# Side-chain swaps in a nanobody against XisI

The target is XisI from Cyanophyceae: MAQLEKYRNSIKKVLTEYHKWVSGSANLDQESCLVFDEIHDQYFWLFMGWEGKKKIRNIQVHIRIKNDKIYIEEDWTEEGIANELLTEGVPKEDIVLAFHDPESRKFTEFAVV

The starting nanobody, numbered sequentially rather than by an antibody scheme: QVQLQESGGGLVQPGGSLRLSCAASGSTSGIYVMGWYRQVPGKERELVATITTEGRTTFADSARGRFTISRGNAKNTVYLQMNNLKPEDTAVYYCWSLGLTRDTAETWGQGTQVTVSS

Predicted complex (target, then binder):
Amino acid sequence: MAQLEKYRNSIKKVLTEYHKWVSGSANLDQESCLVFDEIHDQYFWLFMGWEGKKKIRNIQVHIRIKNDKIYIEEDWTEEGIANELLTEGVPKEDIVLAFHDPESRKFTEFAVV
Amino acid sequence: QVQLQESGGGLVQPGGSLRLSCAASGSTSGIYVMGWYRQVPGKERELVATITTEGRTTFADSARGRFTISRGNAKNTVYLQMNNLKPEDTAVYYCWSLGLTRDTAETWGQGTQVTVSS
Repeated sequence: MAQLEKYRNSIKKVLTEYHKWVSGSANLDQESCLVFDEIHDQYFWLFMGWEGKKKIRNIQVHIRIKNDKIYIEEDWTEEGIANELLTEGVPKEDIVLAFHDPESRKFTEFAVV
Repeated sequence: QVQLQESGGGLVQPGGSLRLSCAASGSTSGIYVMGWYRQVPGKERELVATITTEGRTTFADSARGRFTISRGNAKNTVYLQMNNLKPEDTAVYYCWSLGLTRDTAETWGQGTQVTVSS
């Protein structure tokens, strides 16, 4: 559907802007990474690298498309990926705050499922 | 993490009023909705009222018309004004919040007792 392609583009745009923002900063121990699987609609923004002797792979954001809706599975941003998607024109009813249990979601006006 | 602190509970006669306050602290920038639940011993917590950052409110049928909810934007504070209180409003009232990020996970206060006695 043309709508799903708009959602894919919105997700990629939002995550790419976060990636560009942090890539302008000097951080020799960690690297910002984007992983976009548009075939299975899985979208990740993560940091990889080292904290001292500990190897890290810290997912900052995980988004997927399921049943024609955008599921935010992980979100460690300060402002919220949902807010960025609303700015891109994605309606609340097509966004699931999937890091919350389903019972809690019904109070947010975002989609439950 | 978010922490919630309630105040304003107490003992009141039927027909009286109380104002409950809840202040959020910690990682509050992602909070989207705040509100109040209540619990009578032996029963499940039930919704009383909620308010979103845009000011949209929701009320349980038992509260509609008698209670109002508002928020102080600068302080991440929510208020529940309870008027015309009845004995069946007796309960522990819990502040509740939910947000848009992992740092603003569902959070509950410790609760404040409201007792309406004839």

All structures and effects on binding here come from prediction, so treat them as plausible estimates rather than measurements.

## The CDR1 and CDR2 loops

Problem: What happens when Gly30, in the nanobody's CDR1, is swapped to Ser?

Solution: The swap is expected to enhance affinity. Gly30 only grazes the target's Glu78, while serine brushes both Glu78 and Glu79. Such light contacts do not clearly explain the gain. This design becomes the parent, the one that new swaps are made in and compared with.

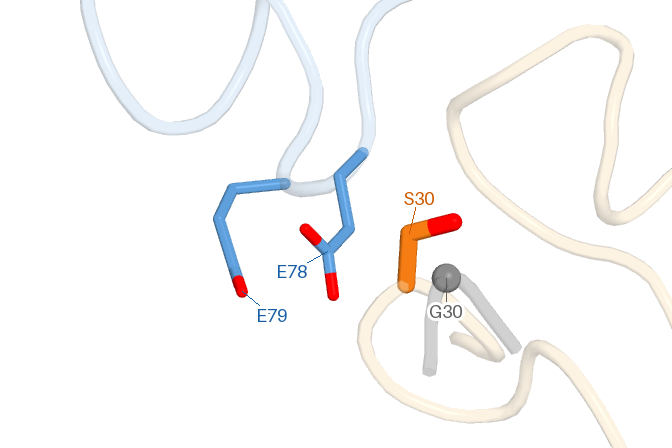
Gly30 to Ser, with the old residue in gray, the new one in orange and the target's Glu78 and Glu79 in blue. These views use one predicted model apiece and draw its polar contacts as dashes; the text follows the consensus of the predictions, so the two can differ.

Problem: How does the binder respond to swapping Glu54 to Gly in CDR2?

Solution: Predicted affinity is about the same, and the parent stays. Glu54 forms a salt bridge with the target's Lys92 but also sits near the like-charged Glu109. Glycine makes no lasting contact, so losing an attraction and a repulsion together may cancel out.

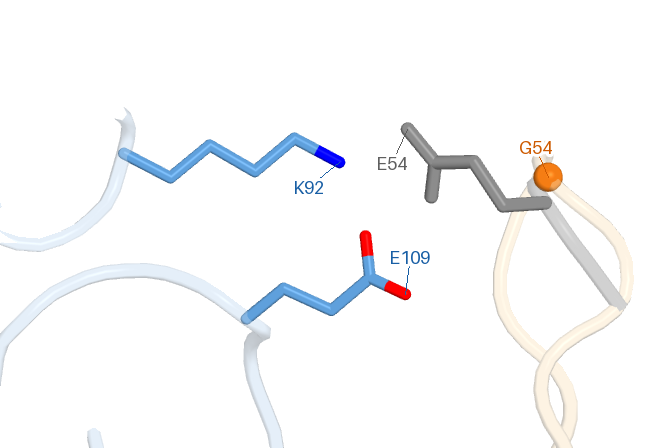
Glu54 to Gly, with the target's Lys92 and Glu109.

Problem: What about its CDR2 neighbor, with Thr53 to Ser?

Solution: This is computed to be neutral, so Thr53 remains. Neither side chain keeps steady contact with the target. The binder's Tyr32 loses a hydrogen bond to the target's Glu109, at no apparent cost.

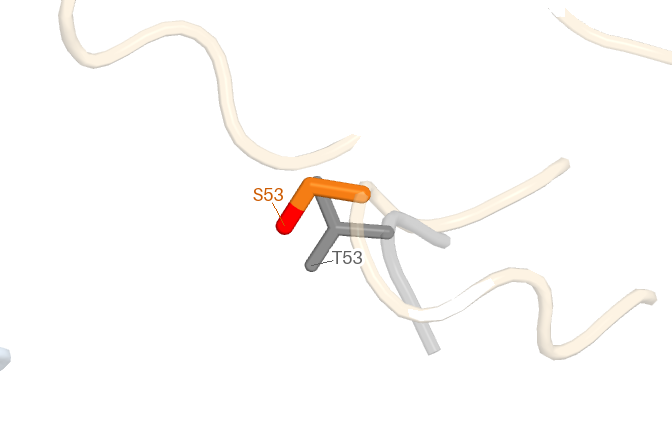
Thr53 to Ser, with no target residue near enough to draw.

## The CDR3 loop

Problem: What does swapping Gly99 to Gln do in CDR3?

Solution: It is expected to reduce affinity sharply and is dropped. Gly99 hydrogen bonds through its backbone to the target's His100, whereas the glutamine design has no reliably modelled binding position. The loop may lack room for a side chain here, or need a bend that glycine adopts most easily.

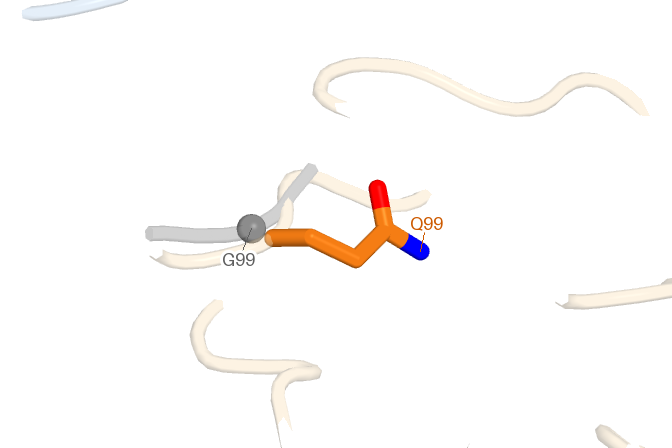
Gly99 to Gln, with no target residue in drawing range.

Problem: Further along the loop, how does Thr101 to Asn fare?

Solution: No real change in affinity is expected, and Thr101 stays. Both side chains rest against the target's Asp75. Asparagine's amide adds hydrogen bonds to the backbone of target Thr77 and Glu78, but the binder's Ser29 loses its own bond to that Glu78 backbone, which may offset the gain.

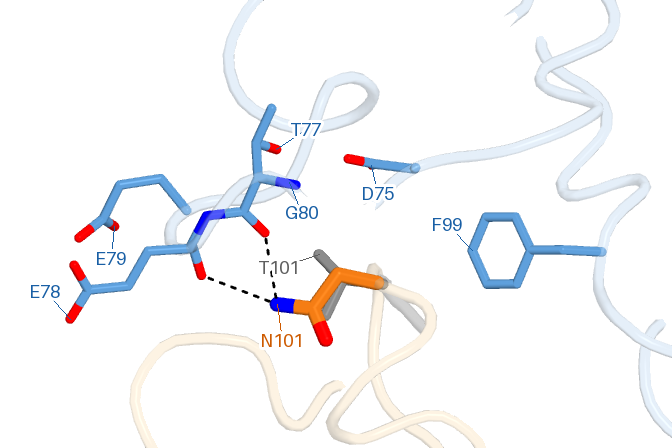
Thr101 to Asn, with target residues including Asp75, Thr77 and Glu78.

Problem: What follows from swapping the binder's Arg102 to Phe?

Solution: The swap is computed to be unfavorable, so arginine is kept. Arg102 lies against the target's Glu74, Asp75, Trp76 and Phe99, forming a salt bridge with Glu74 and a backbone-to-backbone hydrogen bond with Asp75. With phenylalanine, the binder's placement becomes uncertain. A ring could suit the aromatic neighbors, but it offers no charge to the acidic ones.

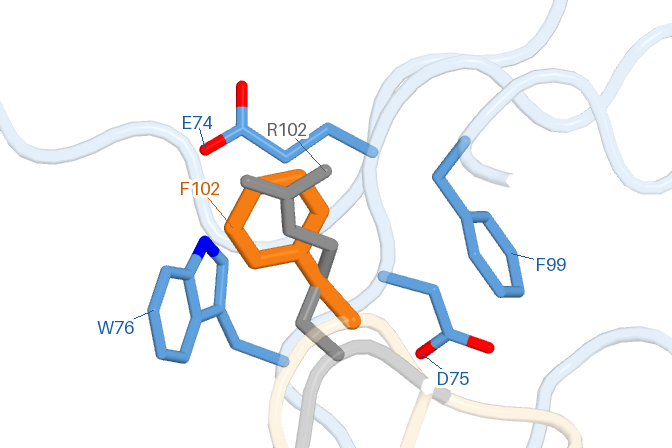
Arg102 to Phe, with the target's Glu74, Asp75, Trp76 and Phe99.

Problem: And if Leu98 in CDR3 is swapped to Tyr?

Solution: This is expected to hurt, and the parent is unchanged. Leu98 nestles against the target's His100 and Ser104, while the tyrosine design yields no trustworthy model of the complex. The longer, rigid ring may be too bulky for that space.

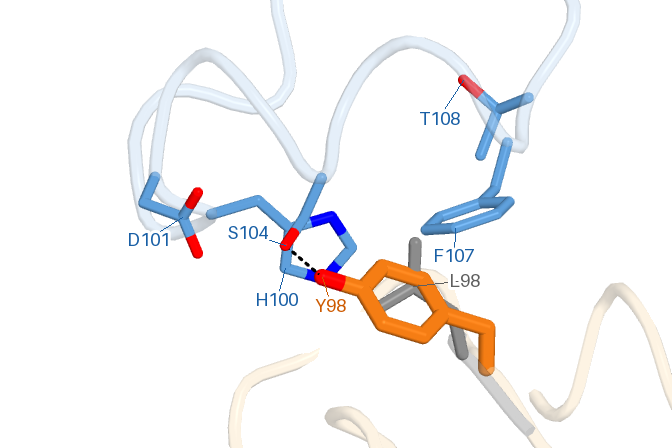
Leu98 to Tyr, with target residues including His100, Ser104 and Phe107.

## Around the target's Lys92 and Phe110

Problem: In CDR1, what is the effect of Tyr32 to Asp?

Solution: Affinity is expected to rise substantially, and this design becomes the parent, carrying Ser30 and Asp32. Tyr32 hydrogen bonds to the target's Lys92 and Glu109 and leans on Thr108 and Phe110. Aspartate keeps only the Phe110 contact.

Elsewhere on the binder, Ser30 takes over from Ser29 in bonding to the target's Glu78 backbone, and Glu54 packs against target Glu109 without the earlier close approach of like charges. The shorter side chain may let the loops settle better, though the contacts alone do not explain so large a gain.

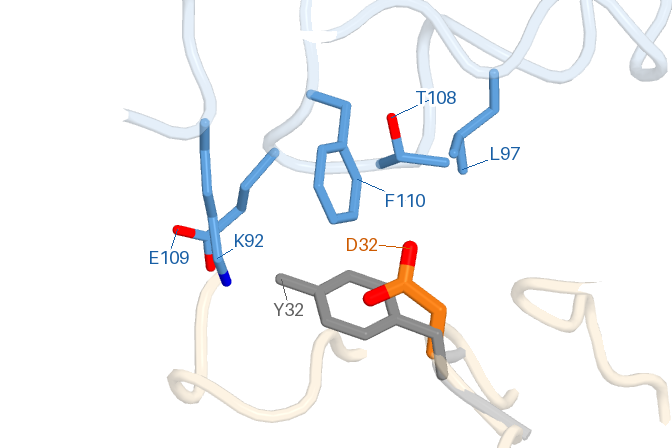
Tyr32 to Asp, with target residues including Lys92, Thr108, Glu109 and Phe110.

Problem: What does reversing a CDR2 charge, Glu54 to Lys, do to this parent?

Solution: It is expected to reduce affinity and is not kept. Lysine still touches the target's Glu109 but cannot form the salt bridge with Lys92, and the binder's Ser30 loses its bond to the target's Glu78 backbone. Since glycine was tolerated in the earlier parent, a positive charge near Lys92 is a likelier cause than the missing bridge alone.

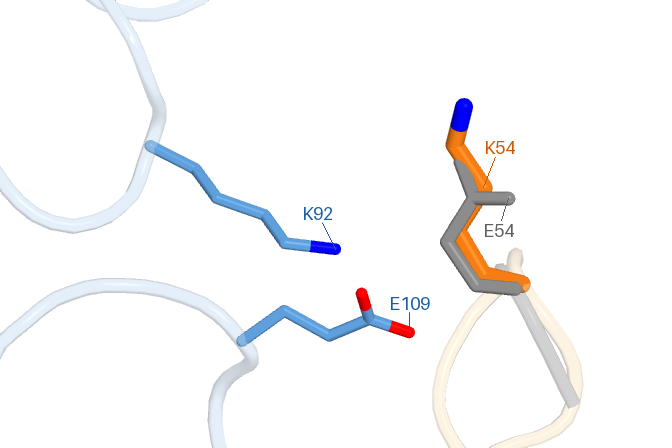
Glu54 to Lys, with the target's Lys92 and Glu109.

Problem: How does Leu100 to Lys play out in CDR3?

Solution: The result is computed to be unfavorable, so Leu100 stays. Leucine sits against the target's Phe110. Lysine retains that contact and also packs against and hydrogen bonds to target Asn83. The binder's Asp32 and Glu54 gain hydrogen bonds to target Glu109, while its Val33 loses touch with target Thr108. The new bonds may not repay the cost of placing a charge in hydrophobic surroundings.

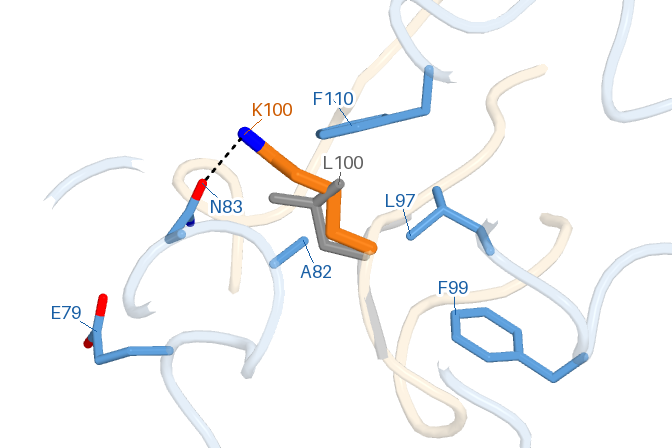
Leu100 to Lys, with target residues including Asn83, Leu97, Phe99 and Phe110.

## CDR3 beside the target's Trp76 and His100

Problem: What happens with a small side chain at binder position 99, Gly99 to Ser?

Solution: Serine is expected to hurt badly and is discarded. The backbone bond to the target's His100 survives, but the binder's Thr101 shifts from target Asp75 to Thr77, and its Ser30 lets go of the target's Glu78 backbone. Together with glutamine, this suggests that even a small side chain disturbs the loop's fit.

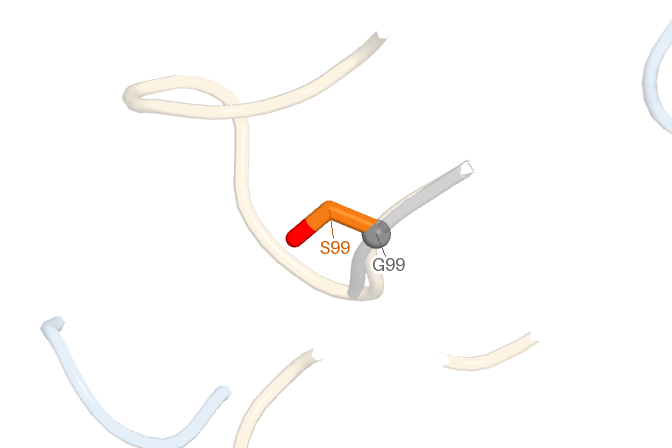
Gly99 to Ser, with no target residue close enough to show.

Problem: What comes of trimming the binder's Arg102 to Ala?

Solution: Lower affinity is expected, and the parent stands. Alanine keeps the backbone bond to the target's Asp75 and the contact with Trp76, but loses the Glu74 salt bridge and the packing against Glu74, Asp75 and Phe99. The binder's Ser30 also loses its bond to target Glu78. Arginine's reach and charge probably both contribute.

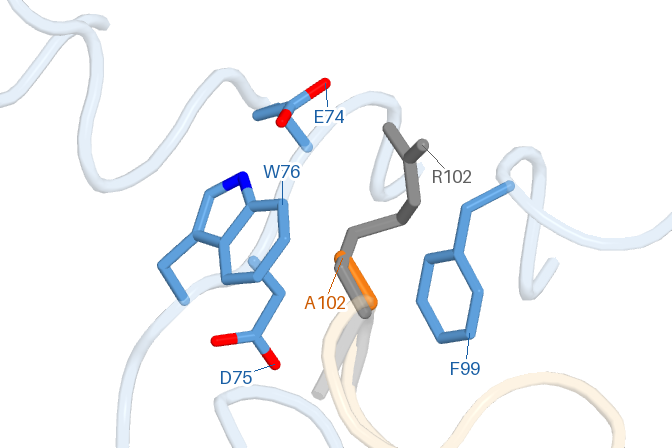
Arg102 to Ala, with the target's Glu74, Asp75, Trp76 and Phe99.

Problem: Next door in CDR3, how does Asp103 to Ser compare?

Solution: The swap is computed to make little difference and is not carried forward. Both residues touch the target's Trp76, so this contact seems not to need a negative charge.

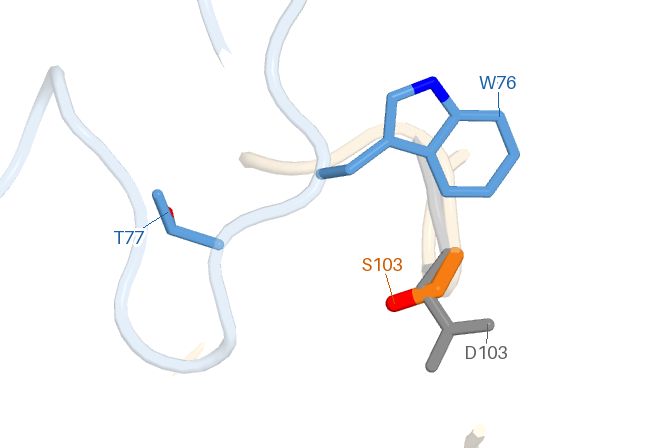
Asp103 to Ser, with the target's Trp76 and Thr77.

Problem: What does a ring with a hydroxyl do, in the binder swap Arg102 to Tyr?

Solution: It is expected to reduce affinity, leaving arginine in place. Tyrosine preserves packing against the target's Glu74, Trp76 and Phe99, plus the backbone bond to Asp75. The salt bridge and Asp75 packing disappear, and the binder's Glu54 comes close to the like-charged target Glu109. All three replacements lack a positive charge, which points to the Glu74 pairing as important.

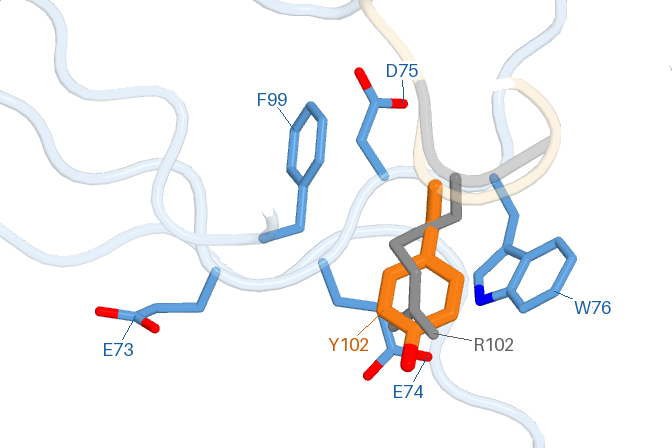
Arg102 to Tyr, with target residues including Glu74, Asp75, Trp76 and Phe99.

## Near the target's Glu109 and His100

Problem: Back in CDR2, what does Glu54 to Ser change?

Solution: Affinity is expected to hold roughly steady, and Glu54 is retained. Serine trades the salt bridge with the target's Lys92 and the packing against Glu109 for a hydrogen bond to Glu109. As with glycine, the bridge appears dispensable.

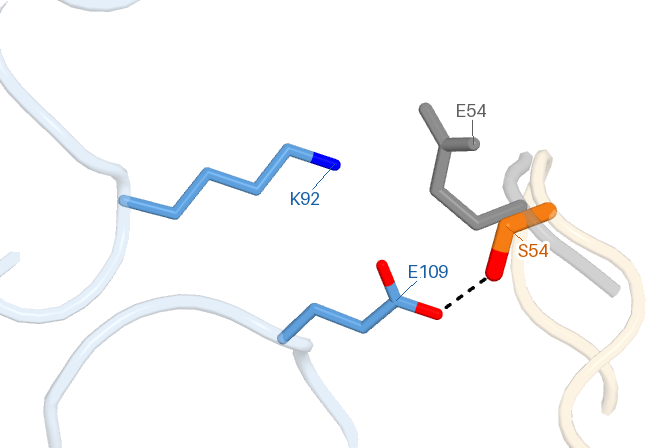
Glu54 to Ser, with the target's Lys92 and Glu109.

Problem: How does CDR3 take the swap Ala105 to Pro?

Solution: Proline is computed to be strongly unfavorable and is set aside. Alanine only skims the target's His100, and proline has no steady contact. The binder's Asp103 also leaves target Trp76, and its Glu54 nears the negative charge of target Glu109. Proline restricts the backbone and removes an amide hydrogen, so it may distort the loop.

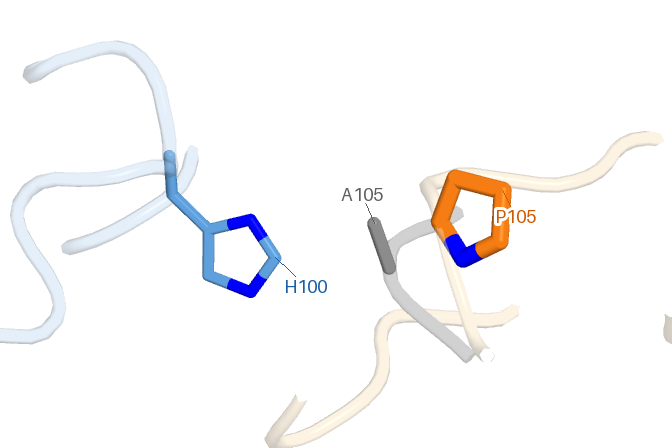
Ala105 to Pro, with the target's His100.

Problem: What is the outcome of Thr52 to Asn in CDR2?

Solution: The computed effect is about neutral, so Thr52 stays. Threonine packs against and hydrogen bonds to the target's Glu109, whereas asparagine only brushes Phe107, Thr108 and Glu109. The binder's Thr53 picks up a bond to Glu109, perhaps compensating, although its Asp32 now sits near that like charge.

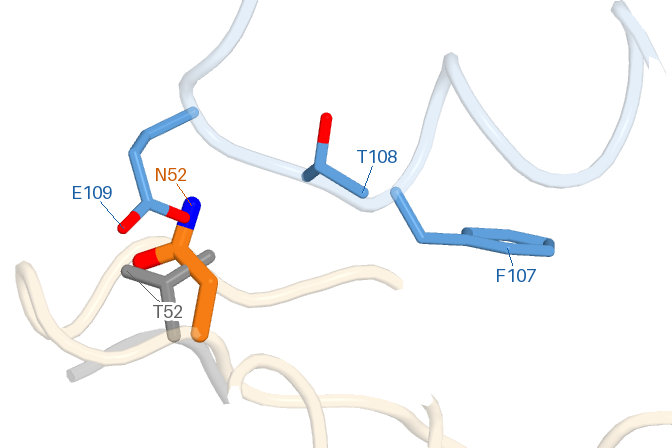
Thr52 to Asn, with the target's Phe107, Thr108 and Glu109.

## The resulting complex

The best design carries two swaps, Gly30 to Ser and Tyr32 to Asp. It is expected to bind far better than the starting nanobody, and its interface is predicted with confidence.

Its sequence is: QVQLQESGGGLVQPGGSLRLSCAASGSTSSIDVMGWYRQVPGKERELVATITTEGRTTFADSARGRFTISRGNAKNTVYLQMNNLKPEDTAVYYCWSLGLTRDTAETWGQGTQVTVSS

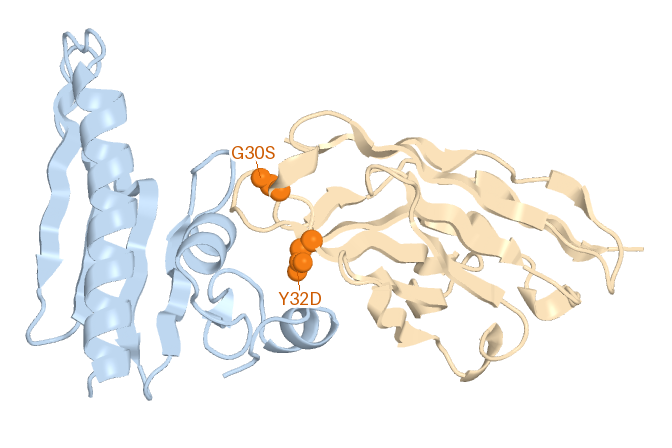
The whole complex, with the target in pale blue, the binder in pale orange and the changed side chains as orange spheres.

## What XisI wants from a binder

The predictions favor a CDR3 with Arg102 reaching the target's Glu74, Asp75, Trp76 and Phe99. They also favor glycine at binder position 99, bonded to target His100, flanked by hydrophobic Leu98 against target His100 and Ser104 and Leu100 against target Phe110.

In CDR1, short polar side chains are preferred: Ser30 bonds to the target's Glu78 backbone, and Asp32 touches target Phe110. The binder's Val33, Leu47, Thr50 and Trp96 surround target Phe107, and its Arg56 bonds to the backbone of target Phe107 and Thr108, though none of these is tested by a swap. Binder positions 52, 53, 54, 101 and 103 tolerate the small or neutral polar replacements tried.

On the binder, the predictions argue against a side chain at 99, proline at 105, tyrosine at 32 or 98, lysine at 54 or 100, and an uncharged residue at 102. Extra hydrogen bonds alone do not reliably raise predicted affinity.